The starting design was an antibody Fv set against a type II toxin-antitoxin system MqsR family toxin from Companilactobacillus, or possibly one domain of it.

Target: MANPNDIKKVIEAIKKKRFFWKLSHRSKNYQTLSILGLGEEAIFNIIYNDLSWRDYSSGPLLDDHIPPIPGNIWIFGLTISNQKCYLKFQDKPSGIIMWISIHKQEYPLYLPYK

Starting design: VH: QVQLVQSGAEVKKPGSSVKVSCKASGGSFSAYSNSWVRQAPGQGLEWMGSITPIFGTANYAQKFQGRVTITADESTSTAYMELSSLRSEDTAVYYCARADSPDSTHWGQGTLVTVSS VL: DIQMTQSPSSVSASVGDRVTITCRASQGFDKDLNWYQQKPGKAPKLLIYAVSNLQSGVPSRFSGSGSGTDFTLTISSLQPEDFATYYCQQYFDYITFGQGTKVEIK

A model of the two together, with the target as the first chain:
Amino acid sequence: MANPNDIKKVIEAIKKKRFFWKLSHRSKNYQTLSILGLGEEAIFNIIYNDLSWRDYSSGPLLDDHIPPIPGNIWIFGLTISNQKCYLKFQDKPSGIIMWISIHKQEYPLYLPYK
Amino acid sequence: QVQLVQSGAEVKKPGSSVKVSCKASGGSFSAYSNSWVRQAPGQGLEWMGSITPIFGTANYAQKFQGRVTITADESTSTAYMELSSLRSEDTAVYYCARADSPDSTHWGQGTLVTVSS
Amino acid sequence: DIQMTQSPSSVSASVGDRVTITCRASQGFDKDLNWYQQKPGKAPKLLIYAVSNLQSGVPSRFSGSGSGTDFTLTISSLQPEDFATYYCQQYFDYITFGQGTKVEIK
Repeated sequence: MANPNDIKKVIEAIKKKRFFWKLSHRSKNYQTLSILGLGEEAIFNIIYNDLSWRDYSSGPLLDDHIPPIPGNIWIFGLTISNQKCYLKFQDKPSGIIMWISIHKQEYPLYLPYK
Repeated sequence: QVQLVQSGAEVKKPGSSVKVSCKASGGSFSAYSNSWVRQAPGQGLEWMGSITPIFGTANYAQKFQGRVTITADESTSTAYMELSSLRSEDTAVYYCARADSPDSTHWGQGTLVTVSS
Repeated sequence: DIQMTQSPSSVSASVGDRVTITCRASQGFDKDLNWYQQKPGKAPKLLIYAVSNLQSGVPSRFSGSGSGTDFTLTISSLQPEDFATYYCQQYFDYITFGQGTKVEIK
């Protein structure tokens, strides 16, 4: 479990890398965008503006593939347009911030600092 | 303006190690991926690995896994690449590179490392 | 790792010629592809980012296109300063360069 200072640094770093944000082409992500009535750019702008260290759930984690896809995984919970959402990104070795998951929470997400 | 300035040329014997530095000025050192790319004489560009200083973890190309160590010092805004067990095939120009955005990439001037007996 | 196969390995061309260079990726990715120009003794210079976007200060005779696994750099009318080696670079997960294409004076 990361401490608050580490989480704040991670958020600062990924926001500085805003131009490297990409959304994974998973159907659940696009279904969520459709339900919320938001485009990719719009949902990224909301995350950029609203994501806080207290929204942290877990990380750094290794990917669960064998072998693991490189890059630390971080998981957050954020309410977007009155919908509790599950956010997961991976910091790729290339410098890309890959948002693997942006979709509604199907089960309660534990947020240790809220 | 971002600048990357590398340490000077080195001549090394087989079996030894070399450590090349890359000092950054301008931009945010801690947030962006620092990559190391080498180019042997007459050959193409070859990515060796990268580090994002704030995350502290380095990633390496499979070819160099076990021989290369990439580190970063946030207090001096300097990245380092150390290559061990040098062979003559390791003779190359070694570049550091950093992209702050897709349209903003920066390269060091290159460091010639010559490995000869 | 994604391998990039670049072709041709060299091209001999005259000023004013149209030059086309291709890269094929071993697996598909979105738009995580750059083109670099390199002259002897110099670091690579970014020409095209994200497949088709022209870097600031790069002449409009350069263009990029492609999707999936197939990508192309085109020089519409070759100029004397364009004789150099060109590399494609993917950055989806790791970073991988093509083998390079040397453009030489005919």

Binder residues carry H: (heavy) or L: (light) and are numbered sequentially along each chain; target residues have no prefix. CDR-H1 and CDR-H2 lay along the target helix spanning K9 to K17, and CDR-H3 rested on F19 and F20. CDR-L1 faced K22, while CDR-L3 and part of CDR-H2 met the turn around P93 and S94.

All structures and binding effects here were computed, so they are plausible estimates, not measurements. Each candidate was built from, and compared with, the best design so far, called the reference.

## Candidate 1

H:S28->L replaced a CDR-H1 serine hydrogen-bonded to K16, and H:N59->S shortened a CDR-H2 residue lying against P93. The predicted binding was weaker than the reference's. Both new residues kept their neighbours, but leucine could not supply the hydrogen bond, and the bonds from H:Y32 and H:S50 to the target backbone also went. These polar losses probably contributed.

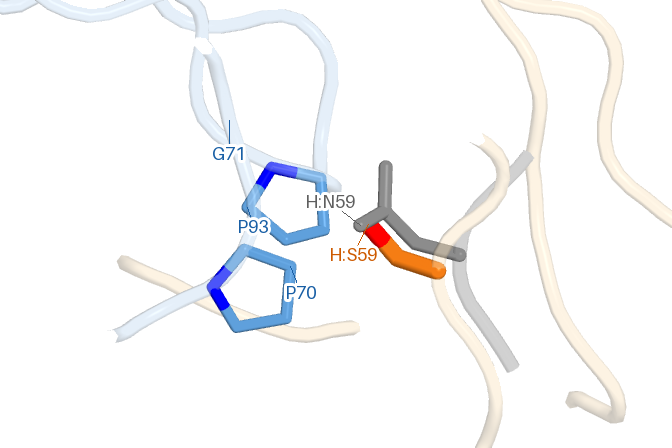
H:N59->S near P70, G71 and P93, with the old side chain gray, the new one orange and target residues blue, as in all close-ups. These views use one predicted model apiece and draw its polar contacts as dashes; the discussion ignores those that don't recur across predictions.

## Candidate 2

H:S33->I enlarged a CDR-H1 residue that grazed P93 and G95, and H:F55->R replaced the CDR-H2 ring resting on V10. With these changes, the binder was expected to bind far less tightly. The model could not place it reliably, so contacts offered no explanation. Crowding by isoleucine and a positive charge beside a lysine-rich helix were both possibilities.

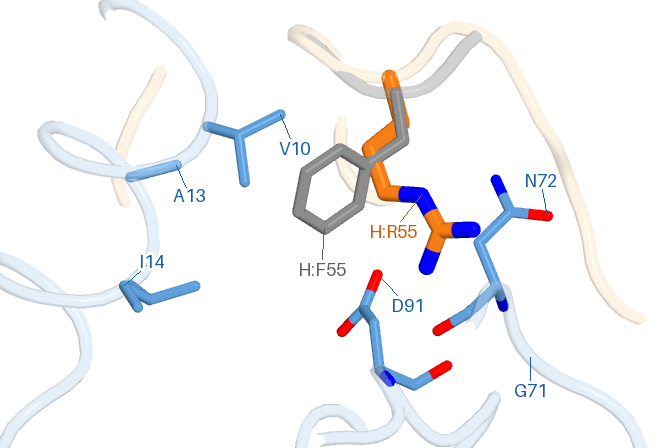
H:F55->R laid onto the reference pose, near V10, A13, I14 and D91.

## Candidate 3

H:F55->L exchanged the ring on V10 for an aliphatic side chain. L:Y91->D replaced a CDR-L3 tyrosine that leaned on I96 and bonded to S94 through its backbone. Predicted affinity for this variant fell steeply. Again no dependable pose emerged. A charge beside hydrophobic I96 seemed the harsher substitution, though this pair alone could not show that.

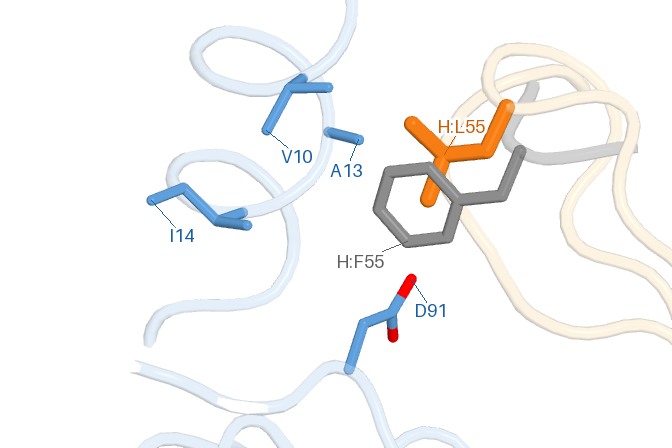
H:F55->L near V10, A13, I14 and D91.

## Candidate 4

H:S28->R replaced the serine bonded to K16, and L:I95->V trimmed a CDR-L3 residue touching S94. Introducing them brought a large decline in modelled binding. Valine still reached S94, but arginine found no lasting partner, and H:Y32 lost its bond to K16 and its contact with K17. Repulsion between arginine and these lysines may have loosened CDR-H1.

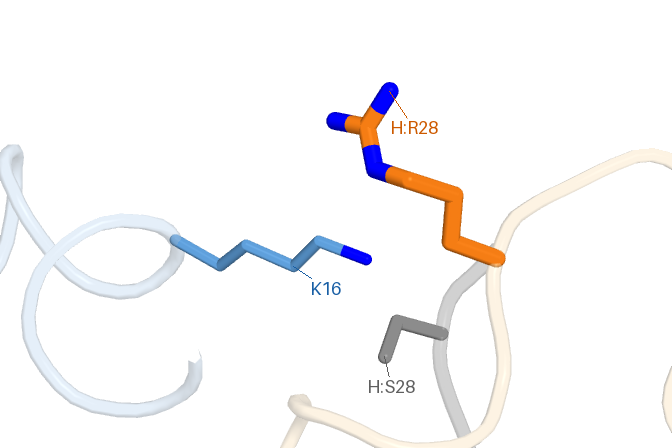
H:S28->R beside K16.

## Candidate 5

H:I54->M altered a CDR-H2 residue lying on K9, and H:D100->Y a CDR-H3 residue that only brushed F20. The computed effect on binding was about nil, and the reference was kept. Methionine lay on K9 as isoleucine had, and tyrosine engaged F20 no better than aspartate. The interface apparently gained and lost little.

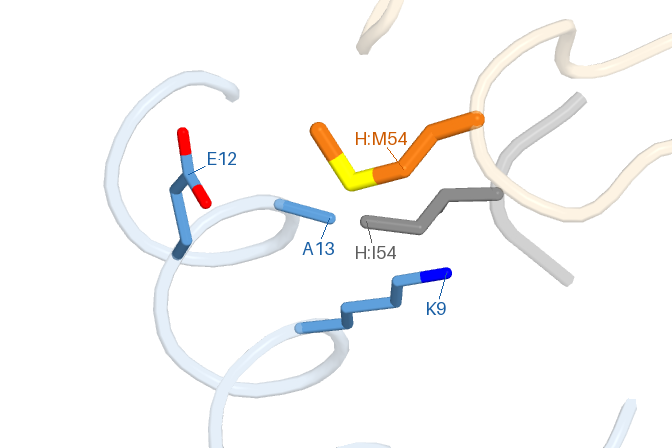
H:I54->M near K9, E12 and A13.

## Candidate 6

H:A99->V enlarged a CDR-H3 residue at the edge of F20, and L:Y91->Q replaced the tyrosine contacting S94 and I96. Swapped into the reference, they severely impaired predicted binding. Valine reached F20 and glutamine touched S94 and I96, but the backbone bond from L:91 to S94 disappeared, as did the L:D93 salt bridge to K92. Either change could have shifted CDR-L3.

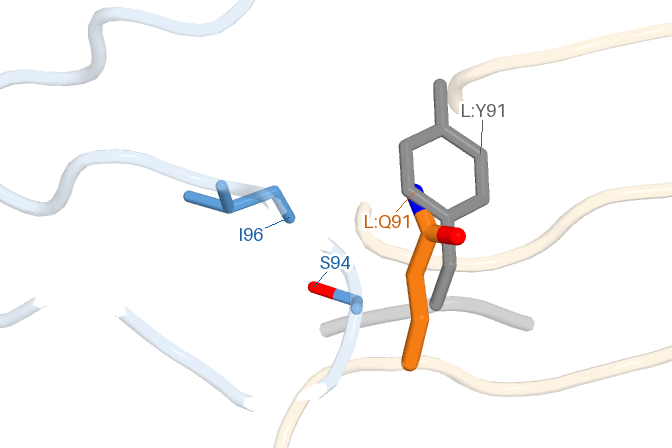
L:Y91->Q beside S94 and I96.

## Candidate 7

L:D93->N neutralized a CDR-L3 aspartate that formed a salt bridge with K92 and backbone hydrogen bonds with S94. L:I95->E put a charge where isoleucine had touched S94. The prediction was for much weaker binding. Asparagine merely skimmed P70, and glutamate hardly met S94. The loop seemed to have slipped, and a new backbone bond from L:F92 to K92 did not compensate.

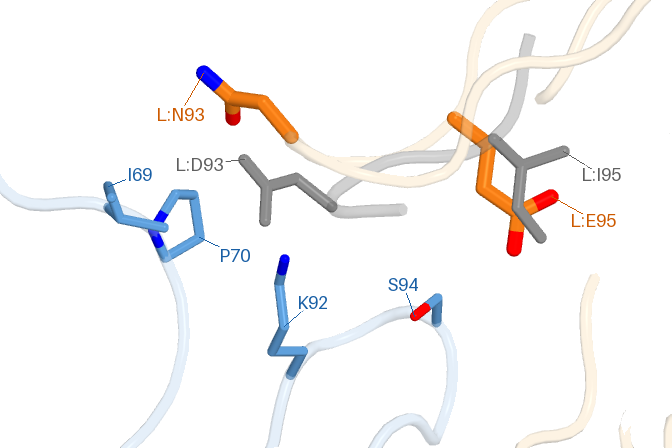
L:D93->N and L:I95->E near I69, P70, K92 and S94.

## Candidate 8

L:D93->R reversed the charge facing K92, and L:Y94->F removed the hydroxyl from a ring lying on P70 and P93. With this pair, the binder was expected to hold much less tightly. Arginine left K92 and S94 to bond with the P67 backbone, while phenylalanine kept only P70. Like charges probably pushed the arginine away from K92.

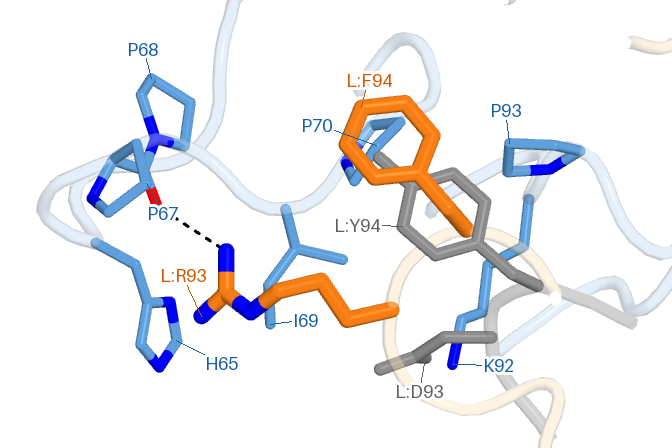
L:D93->R and L:Y94->F near P67, P70, K92 and P93.

## Candidate 9

H:S101->R lengthened a CDR-H3 residue on F19, and L:D93->V made the salt-bridging partner of K92 nonpolar. Modelled affinity fell relative to the reference. Arginine stayed on F19, and valine nestled against P70, K92 and P93 with the backbone bonds to S94 intact. The missing salt bridge was a likely cost, although arginine may have shared the responsibility.

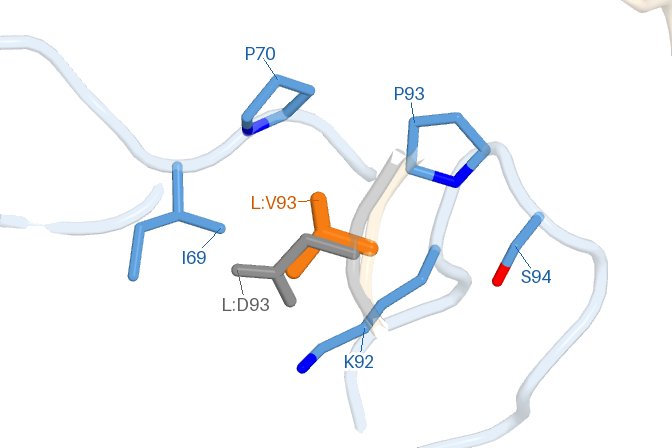
L:D93->V near P70, K92, P93 and S94.

## Candidate 10

H:S28->I replaced the serine bonded to K16. L:D32->N neutralized a CDR-L1 aspartate that touched I96 and formed a salt bridge with K22. Together they produced a decline in predicted binding. Isoleucine touched K16 without bonding to it, and asparagine left I96 and held K22 by a neutral hydrogen bond. Poorer polar pairing with both lysines plausibly explained the result.

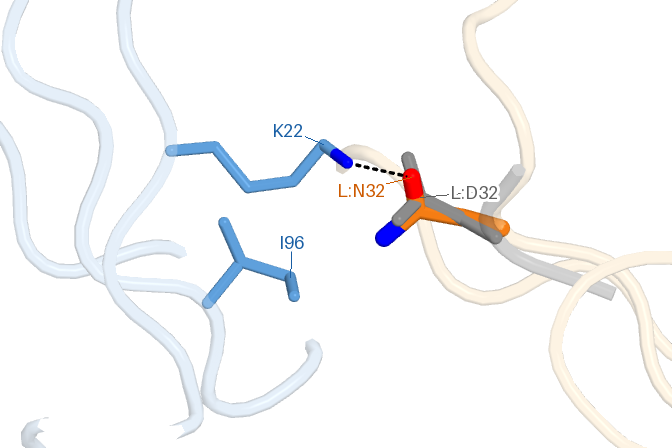
L:D32->N beside K22 and I96.

## Candidate 11

H:A31->I enlarged a CDR-H1 residue on A13 and K16, and L:D93->Y put a ring in place of the aspartate holding K92 and S94. The computed effect was unfavorable. Isoleucine added contact and a backbone bond with K17, but H:S28 and H:Y32 lost their bonds to K16. Tyrosine abandoned K92 and S94 for I69. The added bulk apparently did not repay the lost polar contacts.

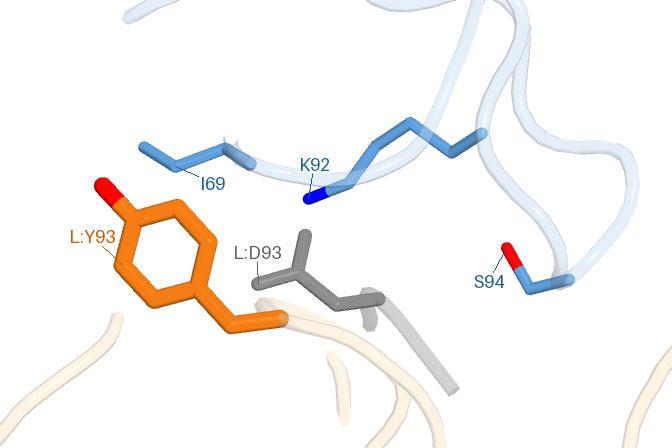
L:D93->Y near I69, K92 and S94.

## Candidate 12

H:F55->L replaced the ring on V10, and L:D32->E lengthened the acid paired with K22 and touching I96. Placed in the reference, these changes boosted predicted binding, and both were carried forward. Leucine spread across K9, V10 and A13, glutamate kept the aspartate's contacts, and H:T52 gained a hydrogen bond to K17. H:S28 and H:Y32 lost their bonds to K16, which therefore looked dispensable here.

Leucine may have fitted the helix better than a flat ring, but the credit could not be divided. Its presence here suggested that L:Y91->D had been the main trouble in candidate 3.

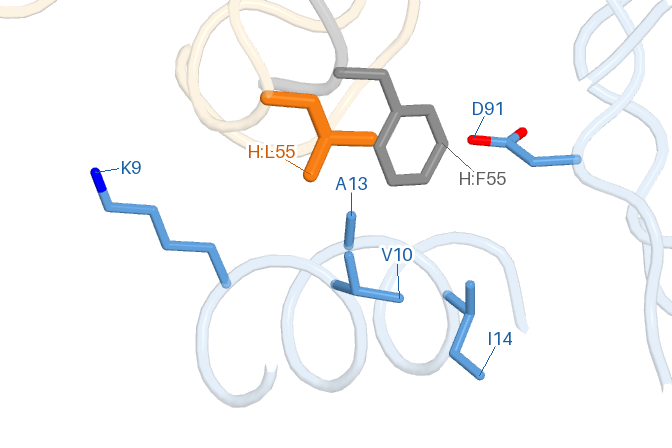
H:F55->L near K9, V10 and A13.

## Candidate 13

In CDR-L3, L:F92->H replaced a residue that lay on M98 and bonded to S94 through its backbone, and L:Y94->V shrank the side chain on P70 and P93. Binding was predicted to improve, and this candidate became the reference. Histidine made only glancing contacts, while valine kept both prolines. H:S33 gained a hydrogen bond to the P93 backbone, and framework residue H:W47 now met P93. The smaller side chains may have let that proline settle closer to the heavy chain.

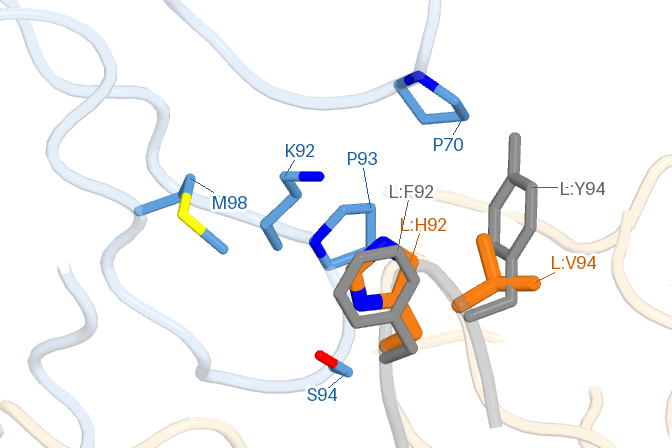
L:Y94->V and L:F92->H near P70, P93, S94 and M98.

## Candidate 14

H:S50->A removed a CDR-H2 hydroxyl bonded to the P93 backbone. L:D93->G removed the side chain from a residue contacting I69, K92 and S94. With both, the binder was expected to bind far less tightly. Neither replacement made more than faint contact. L:E32 picked up a salt bridge to K92, but L:D30 lost its own to K22. Releasing both chains' hold on the turn probably disturbed the wider interface.

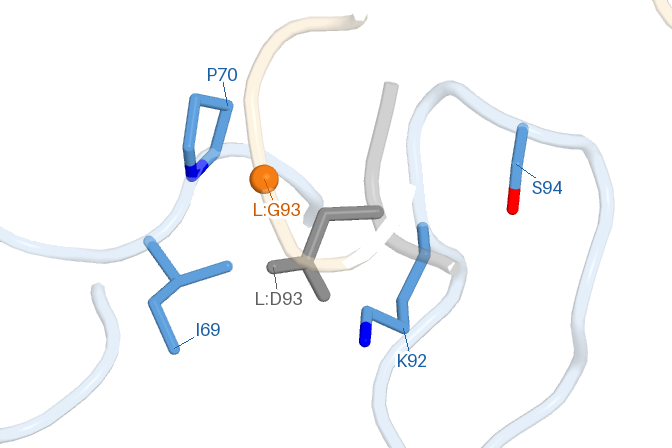
L:D93->G near I69, P70, K92 and S94.

## Candidate 15

H:D100->E lengthened the acid at the edge of F20, and L:Y91->D replaced the tyrosine contacting S94 and I96. For this variant, predicted affinity dropped. Glutamate remained peripheral. Aspartate kept the backbone bond to S94 but lost I96, and H:S33 let go of P93. A short, charged side chain was presumably a poor substitute for the ring.

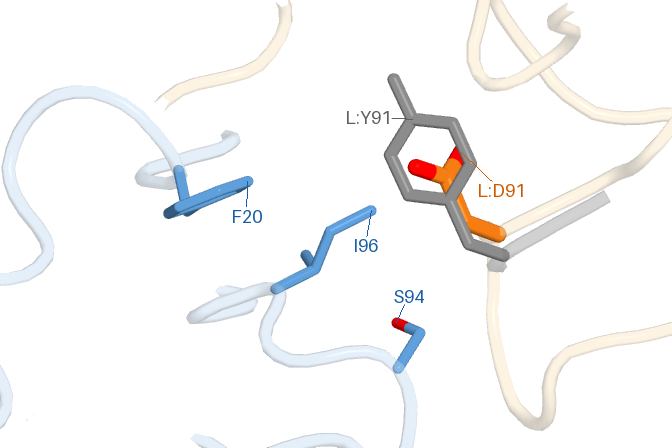
L:Y91->D near F20, S94 and I96.

## Candidate 16

H:S101->Y replaced the serine on F19, and L:Y91->V put a small hydrophobic residue where tyrosine had covered I96. Introducing them lowered modelled binding. The new tyrosine stayed on F19, and valine kept the S94 backbone bond but fell short of I96. The H:T52 bond to K17 also went. Hydrophobic character alone seemed insufficient at L:91, though the other change confounded the comparison.

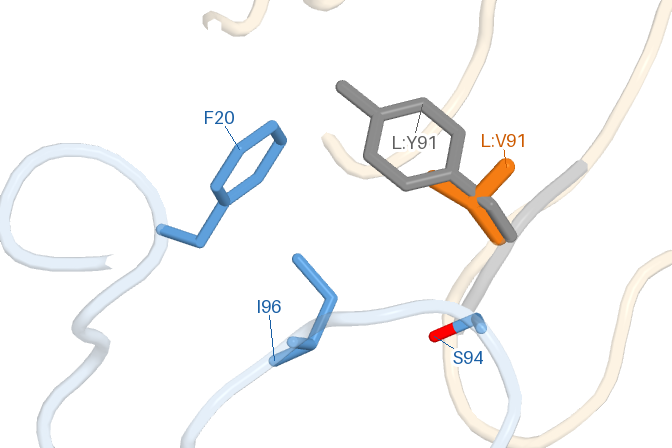
L:Y91->V near F20, S94 and I96.

## Candidate 17

H:P102->V replaced a CDR-H3 proline resting on F19 and F20, and L:D93->N neutralized the aspartate paired with K92. The predicted effect was strongly unfavorable. Valine kept only F20. Asparagine preserved the backbone bonds with S94, but an ordinary hydrogen bond to K92 replaced the salt bridge. The loss of charge and of proline's rigidity could both have contributed.

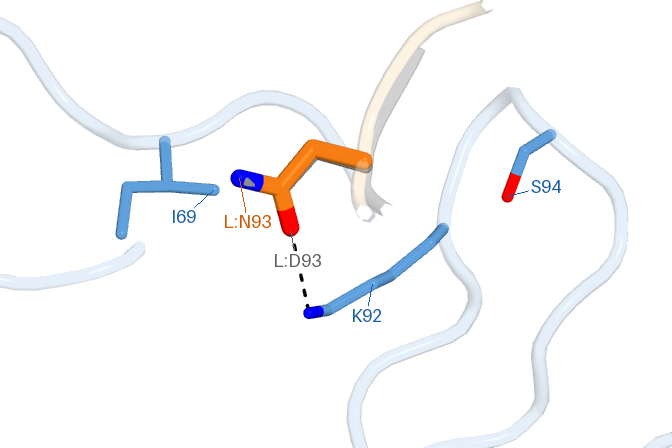
L:D93->N near I69, K92 and S94.

## The resulting design

Candidate 13 was the best overall, with a confidently modelled interface and much better predicted binding than the start. It carried H:F55->L, L:D32->E, L:F92->H and L:Y94->V.

Final design: VH: QVQLVQSGAEVKKPGSSVKVSCKASGGSFSAYSNSWVRQAPGQGLEWMGSITPILGTANYAQKFQGRVTITADESTSTAYMELSSLRSEDTAVYYCARADSPDSTHWGQGTLVTVSS VL: DIQMTQSPSSVSASVGDRVTITCRASQGFDKELNWYQQKPGKAPKLLIYAVSNLQSGVPSRFSGSGSGTDFTLTISSLQPEDFATYYCQQYHDVITFGQGTKVEIK

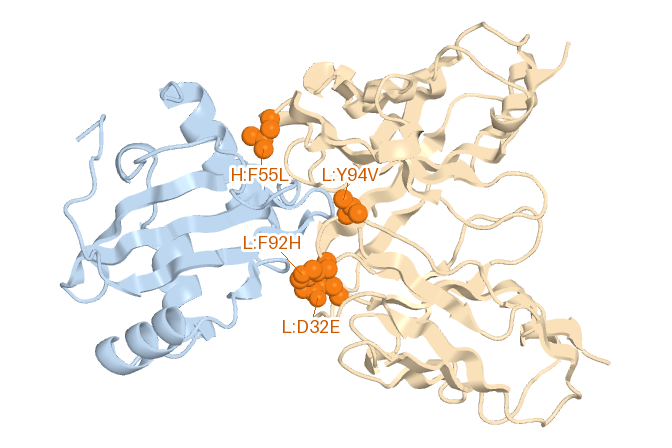
The final complex, with the target pale blue, the binder pale orange and the changed side chains as orange spheres.

## What the predictions favored

Because changes came in pairs, preferences at single positions remained inferences. The most consistent concerned the turn from K92 to I96. The predictions favored aspartate at L:93, pairing with K92 while its backbone bonded to S94, and tyrosine at L:91 against I96. Every candidate that replaced either fared worse. Around P93, they favored small hydroxyl side chains at H:33 and H:50 to bond with the backbone, and valine at L:94 alongside histidine at L:92.

K22 was best served by acids at L:30 and L:32, with glutamate at the latter in the best design. The helix suited aliphatic side chains at H:54 and H:55, notably leucine across K9, V10 and A13, with H:T52 bonding to K17. Serine at H:101 and proline at H:102 covered F19 and F20, while H:100 contributed little direct contact.

The changes to avoid were arginine near the target's lysines, neutralizing the acids that paired with them, shrinking or charging L:91, and adding bulk at the expense of hydrogen bonds or salt bridges.